The target is a HIT domain-containing protein.

Target sequence: MDCVFCREDGGEVLWKDDAVRVVLATTETDYPGFCRVIWHAHVAEFSDLDEAERAHLMRIVYAVEKAVRRVMQPTKVNLASLGNQVPHVHWHVIPRFSNDAHYPQPIWAPRQRSVSDALLRLRAAQATLLHNAVHEEIEQAVSGGRA

Starting binder sequence: GKEKYIKELKKILKKFNINEENQKVMLAVFEIFYEDVEKYKKEGGEDSDEKILKAFEDTFHIFEDLAKYAFGGKNDEDEKEFLKEIKKLLKKVL

Co-folded model of the target and the binder:
Amino acid sequence: MDCVFCREDGGEVLWKDDAVRVVLATTETDYPGFCRVIWHAHVAEFSDLDEAERAHLMRIVYAVEKAVRRVMQPTKVNLASLGNQVPHVHWHVIPRFSNDAHYPQPIWAPRQRSVSDALLRLRAAQATLLHNAVHEEIEQAVSGGRA
Amino acid sequence: GKEKYIKELKKILKKFNINEENQKVMLAVFEIFYEDVEKYKKEGGEDSDEKILKAFEDTFHIFEDLAKYAFGGKNDEDEKEFLKEIKKLLKKVL
């Protein structure tokens, strides 16, 4: 199978377990703090996962969104599955700002404005806090589900 | 130079018990700010003041985000005092 998420991590790994990994999408330089939650096994559709697997995946997506909100303080978080180019279950978690390159459009639409390199560097520095924040939110989400 | 402002920033960070991870990010954010302001001062030109003001505003906004994260919403008075001291420091660079 010629699938990039099967061959490679898909970004800088922030957290993983036996079933799923969270990566920082460092190639998305317009969107510091952009994370992907990637199912390890090659499964094409969300509905191909069983109930426990779907619940686990979405618990991680939820935890990642909370981490991104706390660290990046975005105007809005975008959550998107998609998968036309890579038919392997993954979720995008994207911090959006009213002054970002595409706002209010999806990031895959034509650019609306330029964003200064200085601002992007500041937000990239801010995003380094996601290493710890993602671990904290996932630990809390797993513990809260059992408590 | 830069070193005197970094020493002052470190003193502020210690005073408010900012943890090591948050301190590293706040120092990195300050260094980006300092370098940009120095760059714009050296370039000069009619829009130099506007670029410097934007650098100040963007940087202070990032410090507001970092403070909200670092204090966790638990000590509004310390967070406000911290940001007041950060703003004073950033203004000294201008």

All structures and binding effects described here are computed predictions, not measurements.

The first variant changes I to E at position 32, in helix 2 of the binder. Its complex with the target is predicted to be far weaker than that of the starting design, which remains the parent sequence. I32 rests against target R121 and L122, whereas the E32 variant cannot be placed on the target with confidence. The likely cost is putting a charge against the nonpolar surface of the leucine and the arginine's hydrocarbon stem.

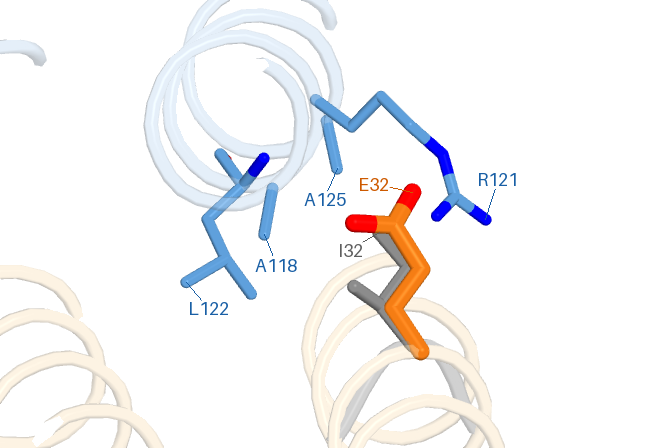
I to E at position 32, laid onto the parent's pose, with the old side chain in gray, the new one in orange and target A118, R121, L122 and A125 in blue. Dashes in these pictures mark polar contacts in a single prediction; only those that persist from model to model count as bonds in the text.

The next substitution is V to A at position 25, also in helix 2. The predicted effect on affinity is strongly beneficial. Both side chains touch target L129, and binder I62 gains a contact with target Q126. Removing two methyl groups may let the binder settle closer to the target, and alanine also suits a helix better than valine does. The A25 variant becomes the parent sequence.

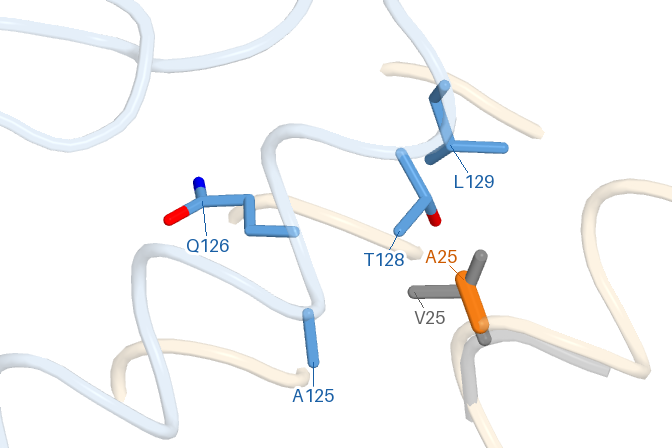
V to A at position 25, with target A125, Q126, T128 and L129.

Changing A to L at position 25 probably leaves the binder holding the target far less tightly. A25 meets target L129, but leucine yields no reliable bound arrangement. The predicted order of alanine, then valine, then leucine suggests a tight space where size matters more than added hydrophobic surface. A25 stays.

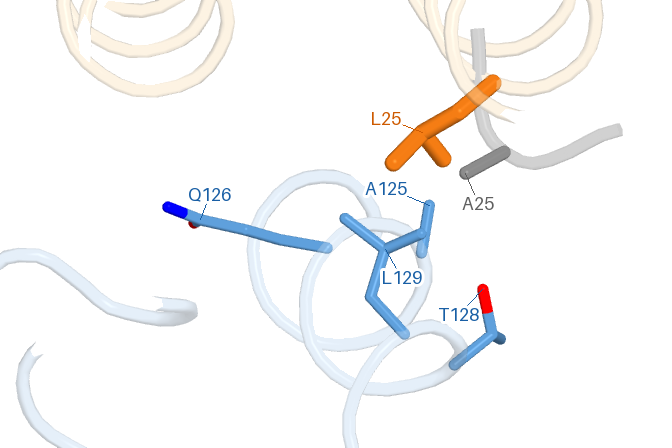
A to L at position 25, with target A125, Q126, T128 and L129.

With E to L at position 21, in helix 2, the modelled complex is less tight than with the parent sequence. Either residue lies against target L129 and N132, while farther along the helix, binder E35 loses its salt bridge to target R121. Leucine cannot hydrogen bond through its side chain, so it may be a poorer neighbor for the asparagine. E21 is kept.

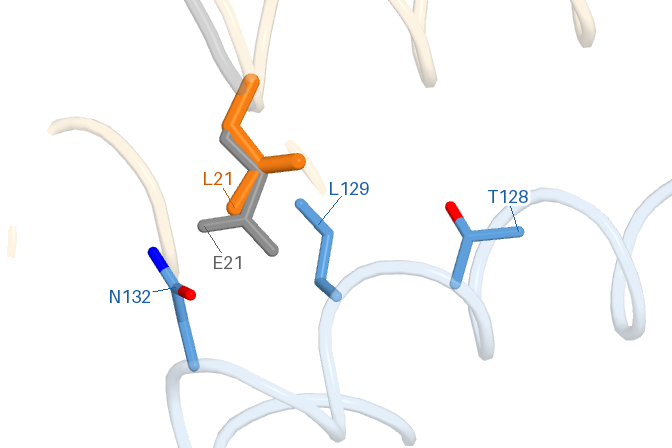
E to L at position 21, beside target T128, L129 and N132.

For D to M at position 58, in binder helix 3, the computed effect on affinity is detrimental. Aspartate and methionine both contact target L119. Methionine might seem the more natural partner for a leucine, and the unchanged contact does not explain the loss. D58 remains.

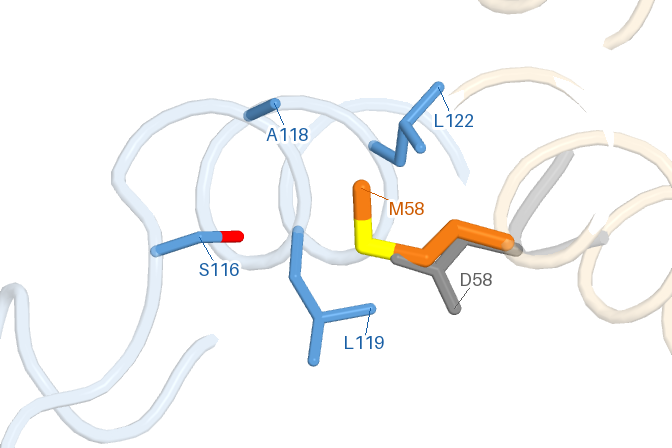
D to M at position 58, with target S116, A118, L119 and L122.

Substituting K to L at position 68, in helix 3, is expected to leave binding about as tight as before. Leucine leans on target Q73 just as lysine does, which suggests that this contact does not need the positive charge. The substitution is not carried forward.

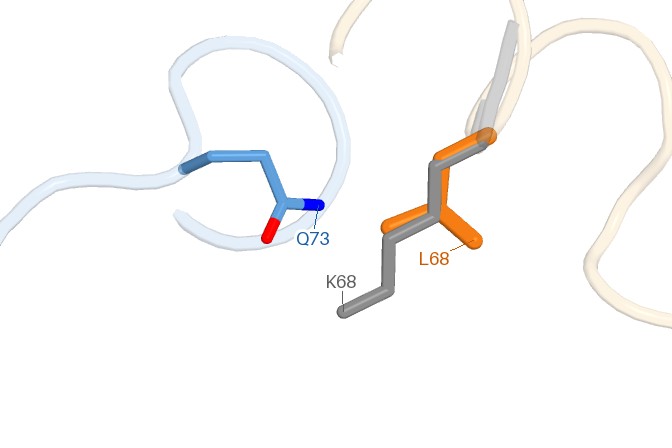
K to L at position 68, next to target Q73.

The variant with I to D at position 32 is predicted to bind far less tightly than the parent sequence. Isoleucine's packing against target R121 and L122 gives way to a complex with no dependable geometry. Both acidic residues now give the same result despite the nearby arginine, so this site appears to need nonpolar packing more than a complementary charge. I32 is retained.

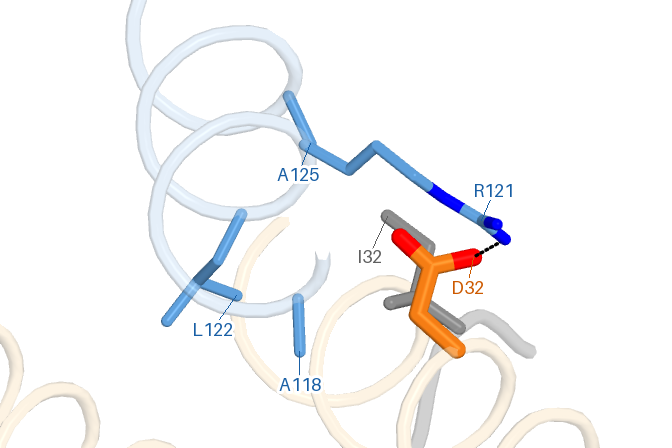
I to D at position 32, with target A118, R121, L122 and A125.

Next is L to I at position 66, in helix 3, and the expected effect on affinity is unfavorable. L66 contacts target Q126, whereas I66 contacts target L129, and the salt bridge from binder E35 to target R121 disappears. The two side chains are the same size, so moving the branch point toward the backbone plausibly redirects the packing. The parent sequence keeps L66.

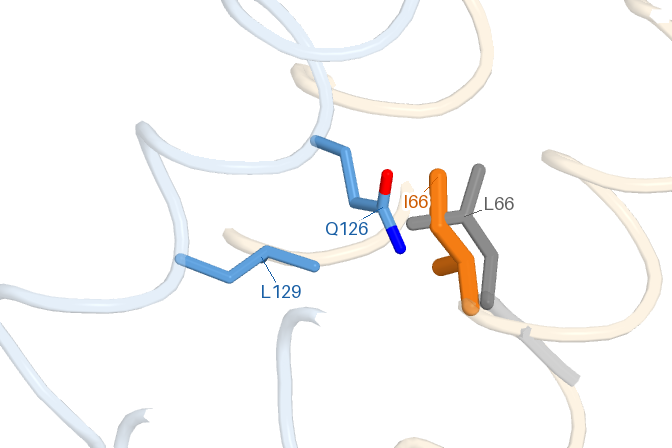
L to I at position 66, with target Q126 and L129.

Changing I to Y at position 62, in helix 3, is predicted to loosen binding greatly. In the parent sequence I62 sits against target L122 and Q126; with tyrosine, the binder's placement becomes uncertain. The aromatic ring may be too large to fit against the target helix. I62 stays.

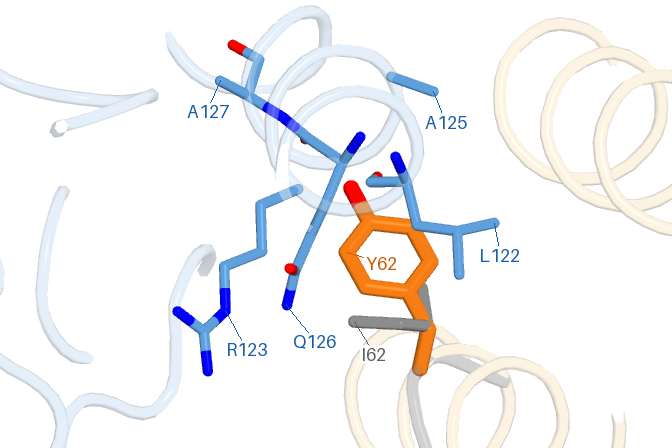
I to Y at position 62, laid onto the parent's pose, with target L122, R123, A125, Q126 and A127.

With D to Q at position 65, in helix 3, the complex is predicted to be tighter than with the parent sequence. D65 touches target Q73 and hydrogen bonds to target Q126. Q65 keeps both interactions and adds a backbone hydrogen bond with Q73, probably helped by its longer reach and an amide that can donate as well as accept.

The gain comes even though binder I62 loses contact with target Q126 and binder E35 loses its salt bridge to target R121. That bridge therefore seems dispensable, and its loss may not be what hurts the variants at positions 21 and 66. The parent sequence now carries both A25 and Q65.

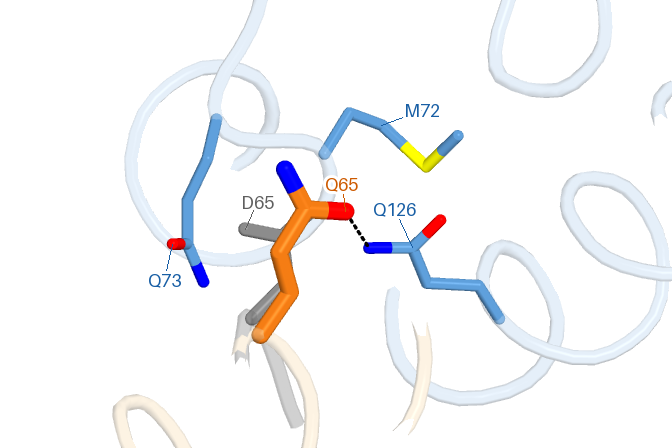
D to Q at position 65, with target M72, Q73 and Q126.

For I to T at position 62, no appreciable effect on affinity is expected. I62 now packs against target L122 and R123, while threonine touches target Q126 instead. Set beside the tyrosine result, this suggests that the site accepts a compact, beta-branched residue, even a polar one, more readily than a bulky ring. The parent sequence is unchanged.

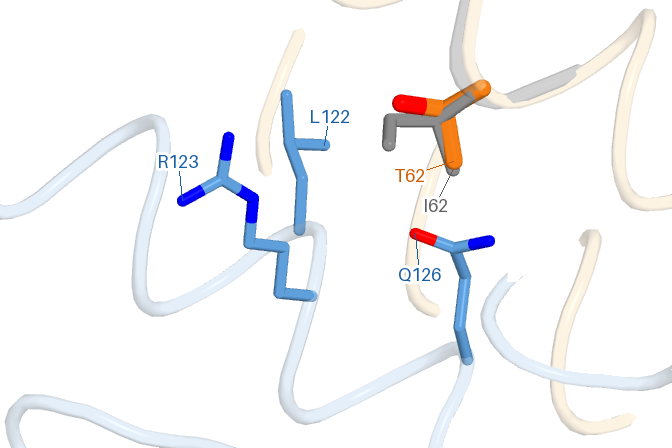
I to T at position 62, with target L122, R123 and Q126.

Substituting Y to W at position 69, in helix 3, probably leaves the binder much more weakly bound. Both rings contact target R70, V71, L129 and A133, so the partners alone do not account for the drop. The larger indole may fit poorly where these two target segments meet, or the tyrosine hydroxyl may matter. Y69 is kept.

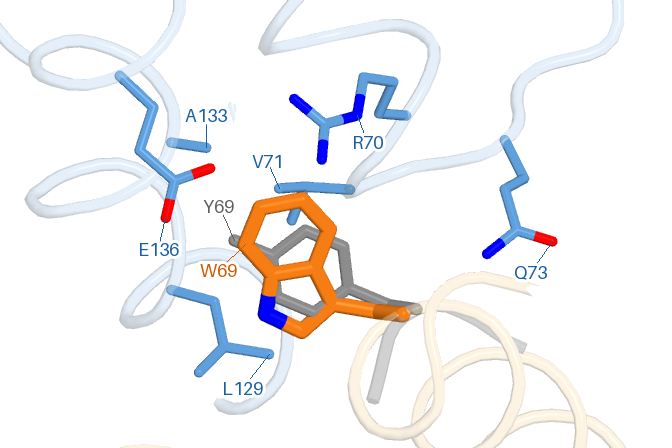
Y to W at position 69, with target R70, V71, Q73, L129, A133 and E136.

The variant with D to I at position 58 forms a far weaker predicted complex than the parent sequence does. Isoleucine keeps aspartate's contact with target L119 and also reaches target L122, so extra nonpolar contact is no guarantee of improvement. As with methionine, the substitution removes a negative charge, which may be useful near this arginine-bearing target helix, although D58 shows no salt bridge. D58 stays.

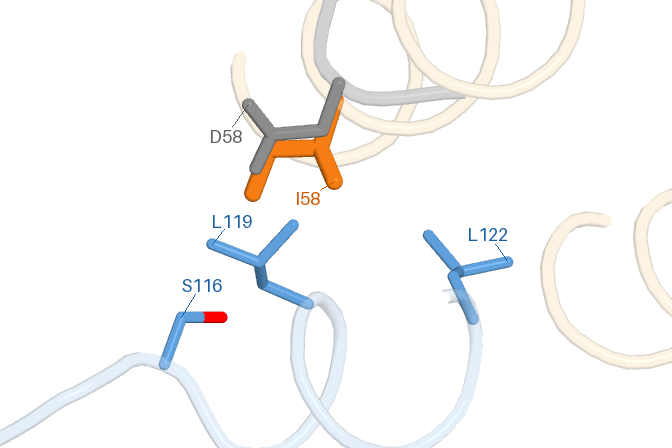
D to I at position 58, with target S116, L119 and L122.

For E to K at position 31, in helix 2, the computed effect on affinity is essentially nil. Neither side chain makes lasting contact with the target, which probably explains why reversing the charge is tolerated. The parent sequence keeps E31.

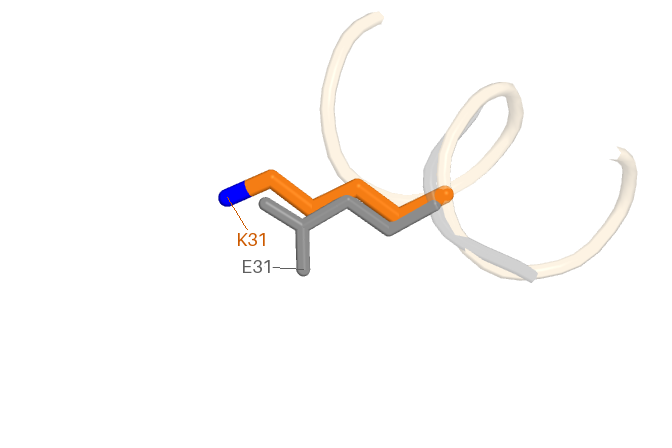
E to K at position 31, with no target residue near enough to be drawn.

Changing V to L at position 29, in helix 2, is expected to leave the binder holding the target less tightly. Both residues meet target L122, and binder I62 regains its contact with target Q126. No lost contact explains the result, though the longer leucine may crowd a spot that valine already fills. V29 is retained.

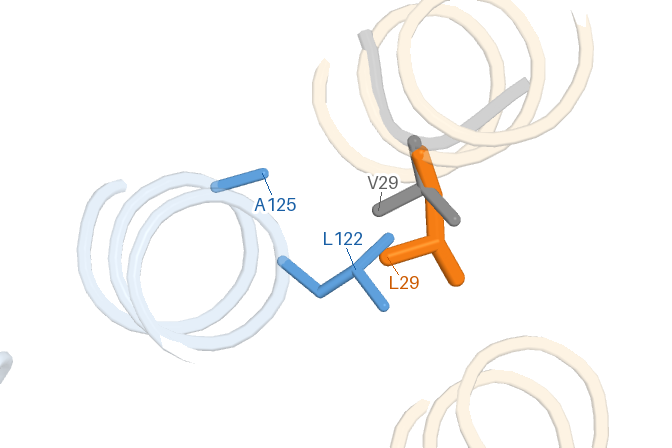
V to L at position 29, with target L122 and A125.

With D to M at position 58, this time alongside Q65, the modelled complex is less tight than with the parent sequence. Methionine preserves the contact with target L119, and binder K68 picks up one with target Q73. The result matches the earlier hydrophobic substitutions here and supports a preference for aspartate that the contacts leave unexplained. Methionine is not adopted.

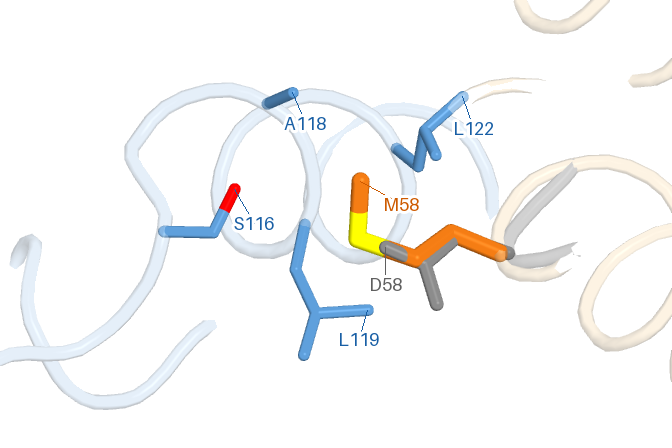
D to M at position 58, shown with target S116, A118, L119 and L122.

The best design overall carries V to A at position 25 and D to Q at position 65. It is predicted to bind far better than the starting design, and its interface is modelled with confidence.

Final binder sequence: GKEKYIKELKKILKKFNINEENQKAMLAVFEIFYEDVEKYKKEGGEDSDEKILKAFEDTFHIFEQLAKYAFGGKNDEDEKEFLKEIKKLLKKVL

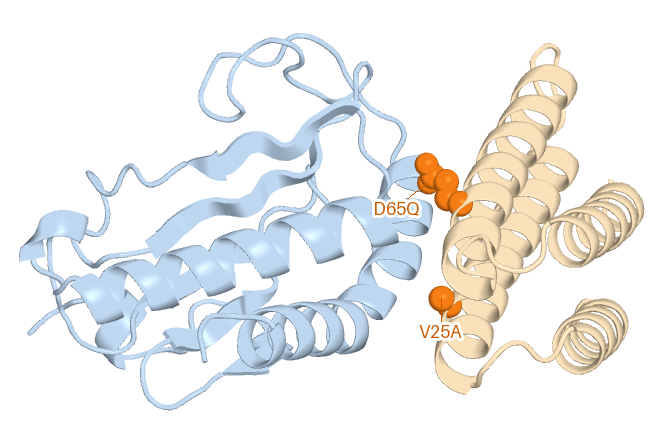
The whole final complex, with the target in pale blue, the binder in pale orange and the substituted side chains, A25 and Q65, as orange spheres.

The predictions favor a binder that lays helices 2 and 3 along the target helix spanning L119 to A133, with closely sized nonpolar side chains at the center. On helix 2, that means a small alanine at position 25 against target L129, valine at 29 against target L122, and isoleucine at 32 against target R121 and L122. Polar residues flank them: in the final model, binder E21 hydrogen bonds to target N132, and binder D36 forms a salt bridge with target R121.

On helix 3, the predictions favor aspartate at 58 beside target L119, a compact isoleucine or threonine at 62, and leucine at 66 against target Q126. Glutamine at 65 links target Q73 and Q126 through hydrogen bonds, and tyrosine at 69 spans target R70, V71, L129 and A133. Binder positions 31 and 68 tolerate the substitutions tried.

The changes to avoid are those with the largest predicted losses: an acid at 32, leucine at 25, tyrosine at 62, tryptophan at 69 and isoleucine at 58. Leucine at 21 or 29, methionine at 58 and isoleucine at 66 also lower predicted affinity. Across these variants, added hydrophobic bulk never helps, and the computed gains come from trimming a packed side chain and giving a polar one a longer, neutral amide.